Designing a nanobody against an Aphidinae DUF4806 protein

How can a nanobody grip a largely helical surface where greasy side chains lie among charged and polar ones? Burying the former sheds water favorably, but burying the latter is costly unless they find partners. This site belongs to a DUF4806 domain-containing protein from Aphidinae, possibly represented by just one domain. Every structure and binding effect here is a computational prediction, with no experiment behind it.

Target: MDNRSNSAFPQPKLPASLVDLLPINSNKTLYAVESLLQVEGCIKNKEELVKDFLLLKIGNRHNSLNSAVTAIFDLCFERSYASIFSYHGKTKKSFKALGIFQVMQDTLSGRVNSPQDTDTITKVIINILKHAKK

Starting nanobody: QVQLVESGGGLVQAGGSLRLSCGASGTSVSNLILGWYRQASGKQRELVASIILDDIIEYADSVKGRFTISRDNAKNTVYLQMNSLKPEDTAVYYCKALDTSNVDGGEYWGQGTQVTVSS

Structure prediction before any mutation:
């Protein structure tokens, strides 16, 4: 099946969609994604589009929460760019405050059965951010 | 620092047209995510239209097909062409810019321009 064989779909002018901006690799793509997620009246539709894309891409292949978090992170961000963040934002830009992080958490919610699982997500993200290289 | 100046507001009869301009200074509009917002008396400020990057444009449902946002990089200006105006379009219109050249480059607003659509 050719998922983009029809040039008239998805749109006549072929504007970039939210998922075409991933992985985030620059300030421009970061702010573009965050702005699109915050558009009033559309916010749920755009978040759902990103969530559906992430669920499709990770499928059922990840048998641990750590692996799933890592895969979703790499779908959303280039690691070299991610060096601009810290989780809490004390010394760098806050990762925790990002709209796309909320979408990543929503995507992972089917794998969360306890507060310890939520803690695992946070720890994996913190570790990835600590080791991000520009 | 980024500065934004709106112009082109005024009084117009229903069915008429206006073109709003927002001149930017301090950086190129190519480094900005740009939008128009409006605030009617007693209501919350709402998005009207935005240009996100060169080819991502969003419109509020209430203005689709009537309003067009565009950008002129040579004039460092963003425009809102407003056609088929209705009394419910009456509001103060604000230009907003998000500076993408810095991680914390900031959010900037113009002073606003009044648009009044009479029946």
């Amino acid at each position: 099946m050719d998922n983009r064989s029809n040039s008239a779909f998805p749109q006549p002018k072929l504007p970039a969609s939210l998922v075409d901006l991933l992985p985030i690799n620059s300030n421009k793509t970061l702010y573009a994604v965050e702005s699109l997620l915050q558009v009033e009246g559309c916010i749920k539709n755009k978040e759902e589009l990103v969530k559906d894309f992430l669920l499709l891409k990770i499928g059922n292949r990840h048998n641990s929460l750590n692996s799933a978090v890592t895969a979703i992170f790499d779908l959303c961000f280039e690691r070299s760019y991610a060096s601009i963040f810290s989780y809490h934002g004390k010394t760098k830009k806050s990762f925790k405050a990002l709209g796309i992080f909320q979408v990543m958490q929503d995507t992972l919610s089917g794998r969360v059965n306890s507060p310890q699982d939520t803690d695992t997500i946070t720890k994996v993200i913190i570790n990835i951010l600590k080791h991000a290289k520009k | 620092q980024v500065q934004l100046v709106e112009s082109g507001g005024g009084l117009v009869q229903a069915g008429g047209s206006l073109r709003l301009s927002c001149g930017a200074s301090g950086t190129s509009v190519s480094n900005l995510i740009l939008g128009w917002y409006r605030q009617a008396s007693g209501k919350q400020r709402e998005l009207v239209a935005s240009i996100i990057l060169d080819d991502i444009i969003e419109y509020a449902d209430s203005v689709k097909g009537r309003f067009t946002i565009s950008r002129d990089n040579a004039k460092n200006t963003v425009y809102l062409q407003m056609n088929s105006l209705k009394p419910e379009d009456t509001a103060v219109y604000y230009c907003k810019a998000l500076d993408t050249s810095n991680v914390d480059g900031g959010e900037y607003w113009g002073q606003g321009t009044q648009v009044t659509v009479s029946s």

Numbering runs sequentially along each chain, without an antibody scheme. Substitutions are always in the binder, and target residues are marked as such. Each candidate is built from and compared with the incumbent, the best design so far.

1. Q: D55 in CDR2 grazes target L14, P15 and A16, while T100 in CDR3 packs against target K28 and Y31. Would D55Y/T100L likely compromise the binder's hold? A: Yes, severely, by prediction. No reliable pose emerges. Leucine may fit poorly in the small, polar threonine's place, but the substitutions cannot be separated.

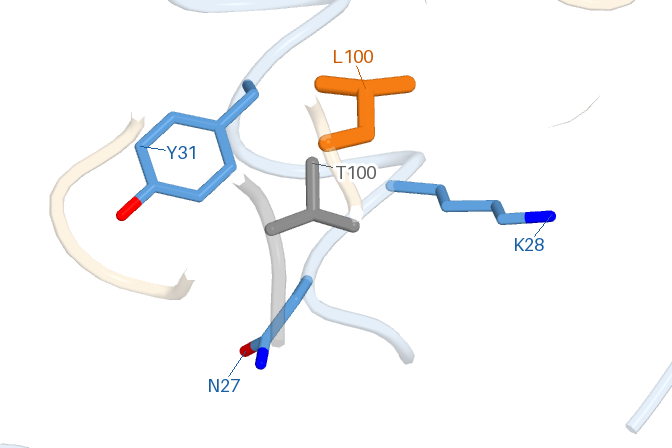
T100L beside target N27, K28 and Y31, with the old side chain gray, the new one orange and target residues blue. Only one of the repeated predictions is pictured each time, with dashes for its possible hydrogen bonds; the discussion ignores those that don't recur across predictions.

2. Q: I52 in CDR2 rests on target A32 and L36, and D104 in CDR3 brushes target Y31. Does I52D/D104Q make the association less stable? A: Yes, it is predicted to be far less stable. The model cannot place the binder with confidence, plausibly because aspartate brings charge onto a nonpolar patch.

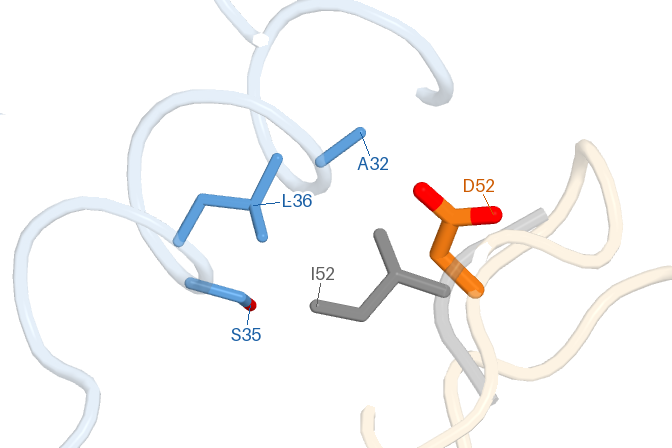
I52D, laid onto the earlier pose, near target A32, S35 and L36.

3. Q: E58 in CDR2 packs against target L36 and forms a salt bridge with target K46; S101 in CDR3 skims target N27. Does binding survive E58P/S101L intact? A: No, predicted binding weakens. The pose becomes uncertain. Proline lacks a backbone NH and may distort this stretch, though S101L could contribute.

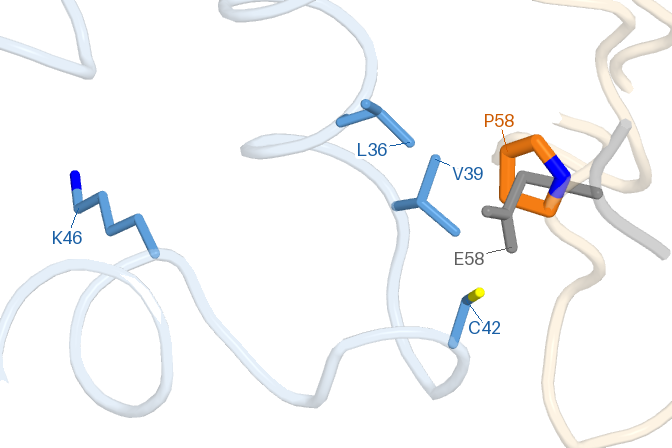
E58P near target L36, V39, C42 and K46.

4. Q: E58 still meets target L36 and K46, and D104 still brushes target Y31. Would E58L/D104E likely compromise the hold? A: Unlikely; the predicted hold tightens, and this becomes the incumbent. L58 packs against target L36, V39 and I43, and E104 makes a backbone hydrogen bond with target Y31. These gains apparently outweigh losing the salt bridge and binder I56's contact with target L36.

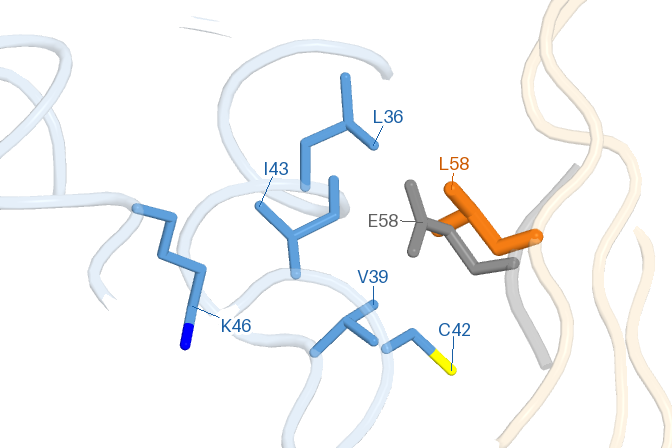
E58L among target L36, V39, C42, I43 and K46.

5. Q: I33 in CDR1 leans on target Y31, and N102 in CDR3 lightly touches target N27 and Y31. Does I33V/N102T make the association less stable? A: Yes, computed stability falls. T102 keeps the same light contacts, but V33 only grazes target S35. Valine is probably too short to reach the tyrosine ring.

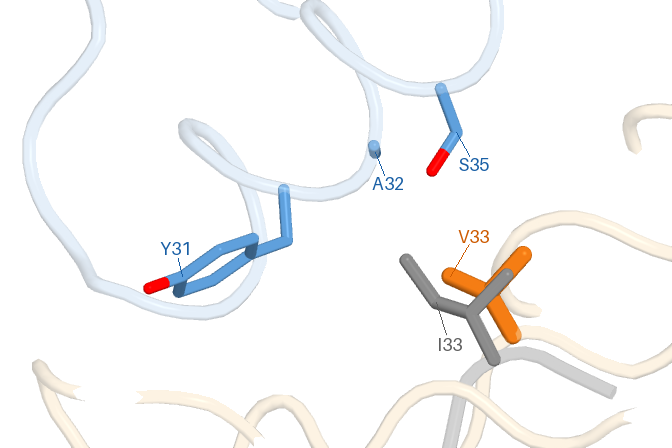
I33V near target Y31, A32 and S35.

6. Q: V29 in CDR1 has no lasting target contact, N102 skims target N27 and Y31, and E104 has its backbone bond with target Y31. Does binding survive V29I/N102G/E104D intact? A: No, predicted binding weakens greatly. No dependable pose remains. The starting design docks with D104, so that reversal alone seems insufficient; glycine may also loosen CDR3.

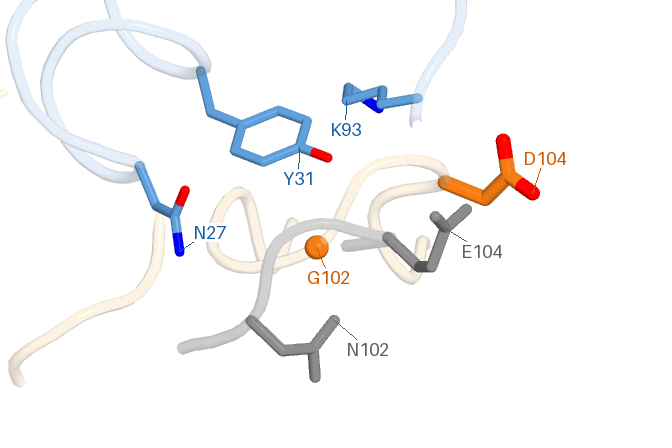
N102G/E104D, laid onto the earlier pose, near target N27, Y31 and K93.

7. Q: In CDR3, L98 packs against target Y31, N102 skims target N27 and Y31, and G106 makes no steady contact. Would L98I/N102T/G106P likely compromise the hold? A: Unlikely; the modelled hold tightens, and all three substitutions carry forward. Their contacts are unchanged and do not explain the gain. Proline and the β-branched residues may stiffen the loop in a useful shape.

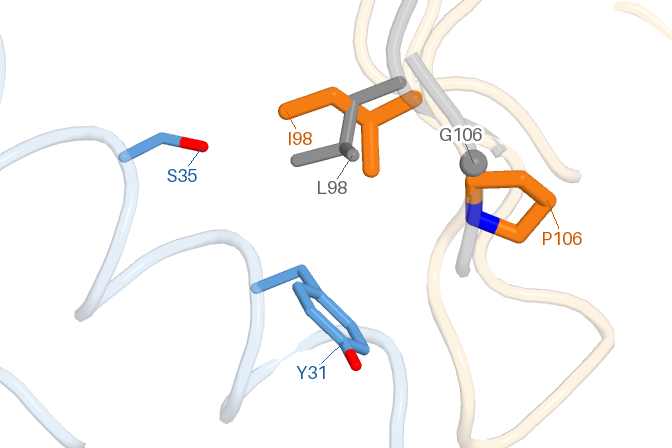
L98I/G106P with target Y31 and S35.

8. Q: In CDR2, L53 lies against target K28 and A32, while D55 now has no steady contact. Does L53V/D55Y make the association less stable? A: No, it is predicted to become more stable, giving a new incumbent. V53 packs against target L21, and Y55 brushes target A16, D20 and L21. Covering leucine and removing a negative charge near aspartate may both help. D55Y's presence here also points toward T100L as the first candidate's problem.

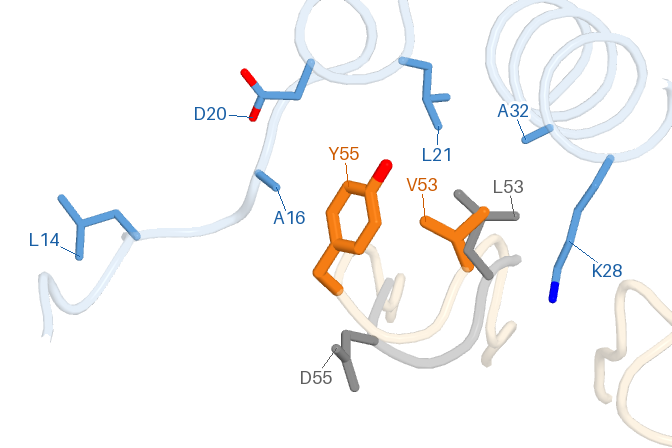
L53V/D55Y near target L14, A16, D20, L21, K28 and A32.

9. Q: S30 in CDR1 makes a backbone hydrogen bond with target K28, and T100 nestles against target N27, K28 and Y31. Does binding survive S30G/T100M intact? A: No, predicted binding weakens sharply. G30 loses contact, while M100 keeps target K28 and gains a backbone bond with N27 but leaves Y31. The pose shifts, separating binder I33 from target A32 and framework L47 from target V39 and C42. A lost anchor and a longer side chain may together unseat the binder.

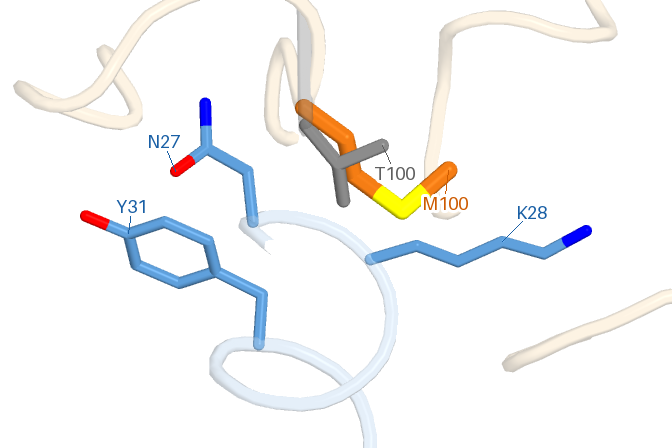
T100M beside target N27, K28 and Y31.

10. Q: I56 in CDR2 packs against target A16, L21 and L36, and neighboring Y59 grazes target C42. Would I56V/Y59F likely compromise the hold? A: Yes, the predicted hold loosens. V56 keeps the same partners, while F59 has no steady contact. Valine may fill the space less completely, or the tyrosine hydroxyl may matter.

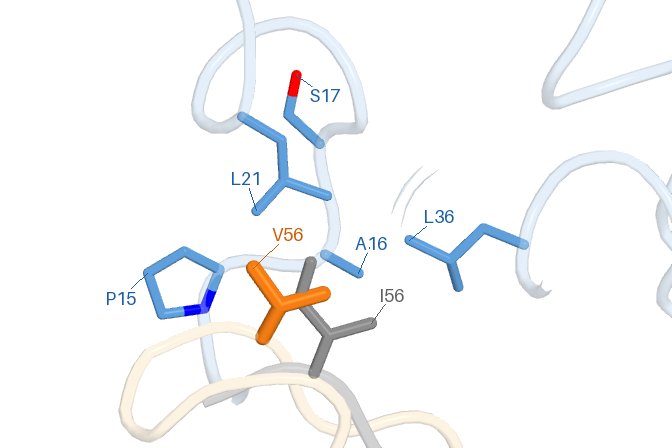
I56V among target P15, A16, S17, L21 and L36.

11. Q: I52 rests on target A32 and L36, and T102 skims target N27 and Y31. V103 in CDR3 packs against target I84 and K93, with a backbone bond to target Y31. Does I52F/T102S/V103Y make the association less stable? A: Yes, far less stable in the prediction. The pose moves: F52 adds target S35, and S102 and T100 gain backbone bonds with target N27, but Y103 loses target K93. The rings may be too bulky for the original fit.

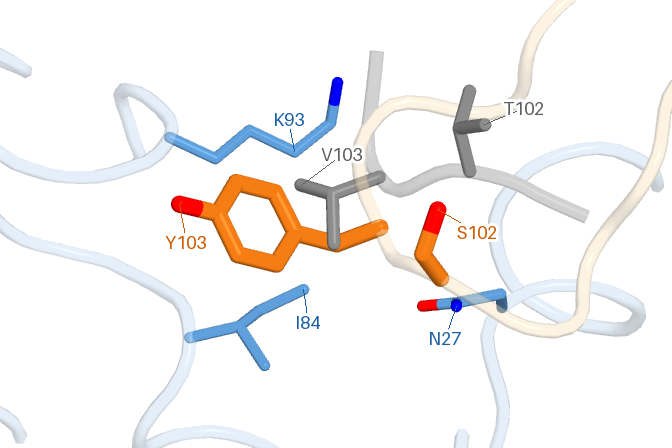
V103Y/T102S near target N27, I84 and K93.

12. Q: I56 covers target A16, L21 and L36, and Y59 grazes target C42. Does binding survive I56E/Y59I intact? A: No, it is expected to weaken. E56 merely brushes target A16, and I59 has no steady partner. Binder L47, L58 and V103 lose target C42, I43 and K93, respectively. Glutamate probably suits this greasy patch poorly.

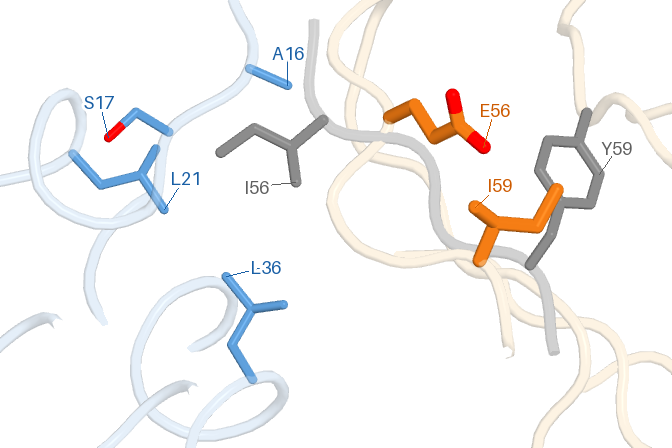
I56E/Y59I near target A16, S17, L21 and L36.

13. Q: I52 rests on target A32 and L36, Y55 brushes target A16, D20 and L21, and S101 skims target N27. Would I52Q/Y55W/S101D likely compromise the hold? A: Yes, badly, by prediction. Q52 hydrogen-bonds to target S35 but gives up A32, W55 packs against target L21, and D101 stays peripheral. T100 gains a backbone bond with target N27. The new bonds may not repay burying a polar amide, although no substitution is isolated.

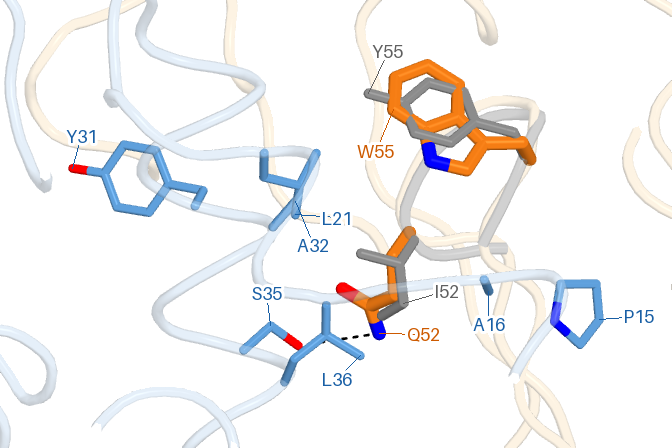
I52Q/Y55W near target P15, A16, L21, Y31, A32, S35 and L36.

14. Q: Y55 brushes target A16, D20 and L21, and T100 sits against target N27, K28 and Y31. Does Y55F/T100V make the association less stable? A: Yes, modelled stability drops. F55 still touches lightly and V100 keeps its partners, but binder S30 loses its bond with target K28. Both substitutions remove a hydroxyl, and either group may support the polar rim.

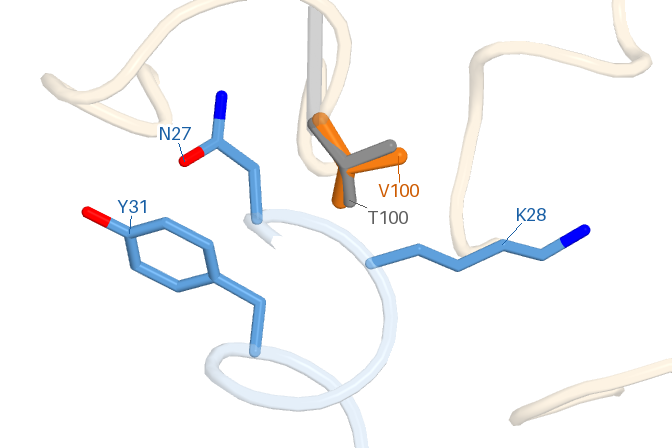
T100V beside target N27, K28 and Y31.

15. Q: V53 packs against target L21, Y59 grazes target C42, and E104 has its backbone bond with target Y31. Does binding survive V53S/Y59Q/E104P intact? A: No, predicted binding weakens greatly. S53 only skims target K28, Q59 loses contact, and P104 loses the bond. The pose shifts, making new contacts with target F9, K13 and N27 but pulling binder I52 and I56 off target L36 and I33 off target A32. Serine's lack of nonpolar surface and proline's missing NH are plausible causes.

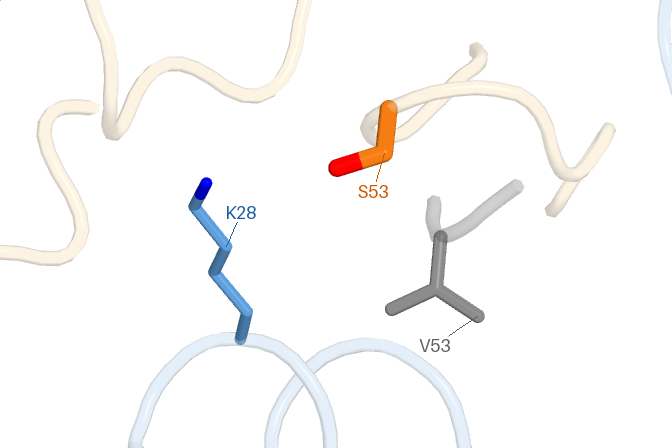
V53S near target K28, with the old binder laid onto the new pose.

16. Q: I52 rests on target A32 and L36, and E104 bonds with target Y31. Would I52L/E104Q likely compromise the hold? A: Unlikely; the predicted hold stays about the same, and the incumbent remains. L52 keeps target L36 but not A32, and Q104 preserves the backbone bond, suggesting that it needs no charge. T100's new bond with target N27 may offset I56's loss of target L36.

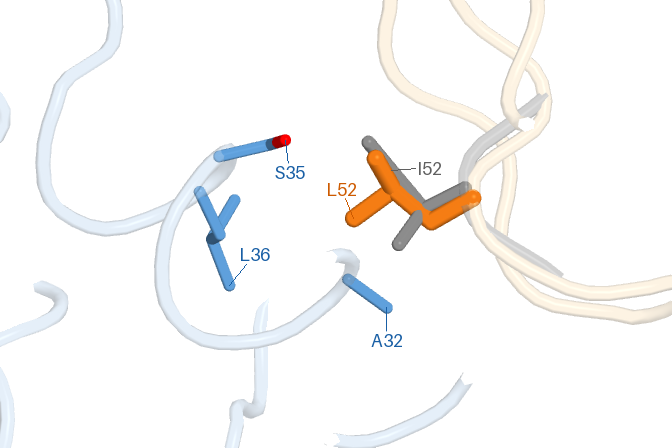
I52L near target A32, S35 and L36, with the old binder laid onto the new pose.

The best design overall is candidate 8, carrying L53V/D55Y/E58L/L98I/N102T/D104E/G106P. It is predicted to bind far better than the start, with a confidently modelled interface.

Final nanobody: QVQLVESGGGLVQAGGSLRLSCGASGTSVSNLILGWYRQASGKQRELVASIIVDYIILYADSVKGRFTISRDNAKNTVYLQMNSLKPEDTAVYYCKAIDTSTVEGPEYWGQGTQVTVSS

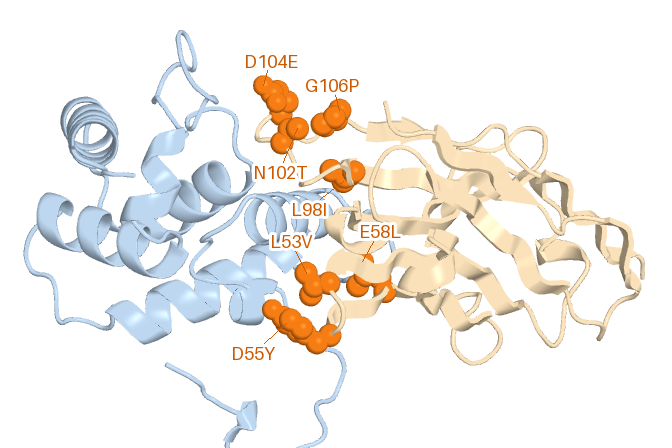
The final complex, with the target pale blue, the binder pale orange and side chains that differ from the start as orange spheres.

What does this target want? The predictions favor medium-sized aliphatic side chains over its nonpolar surface. Binder I52 (or leucine), V53, I56 and L58 cover target A16, L21, A32, L36, V39 and I43, while L47 meets target V39 and C42. Target Y31 is a second focus, with packing from binder I33, I98 and T100 and backbone bonds from V103 and E104 (or glutamine). Compact V103 also reaches target I84 and K93. Beside target K28, the predictions favor small hydroxyl-bearing residues at binder positions 30 and 100. The best design also has tyrosines at 55 and 59 and proline at 106.

The predictions disfavor polar or charged residues at 52, 53 and 56, rings at 52 and 103, shortening at 33 and 56, nonpolar replacements at 100, glycine at 30 and 102, and proline at 58 and 104. Because every candidate combines substitutions, each of these preferences is an inference.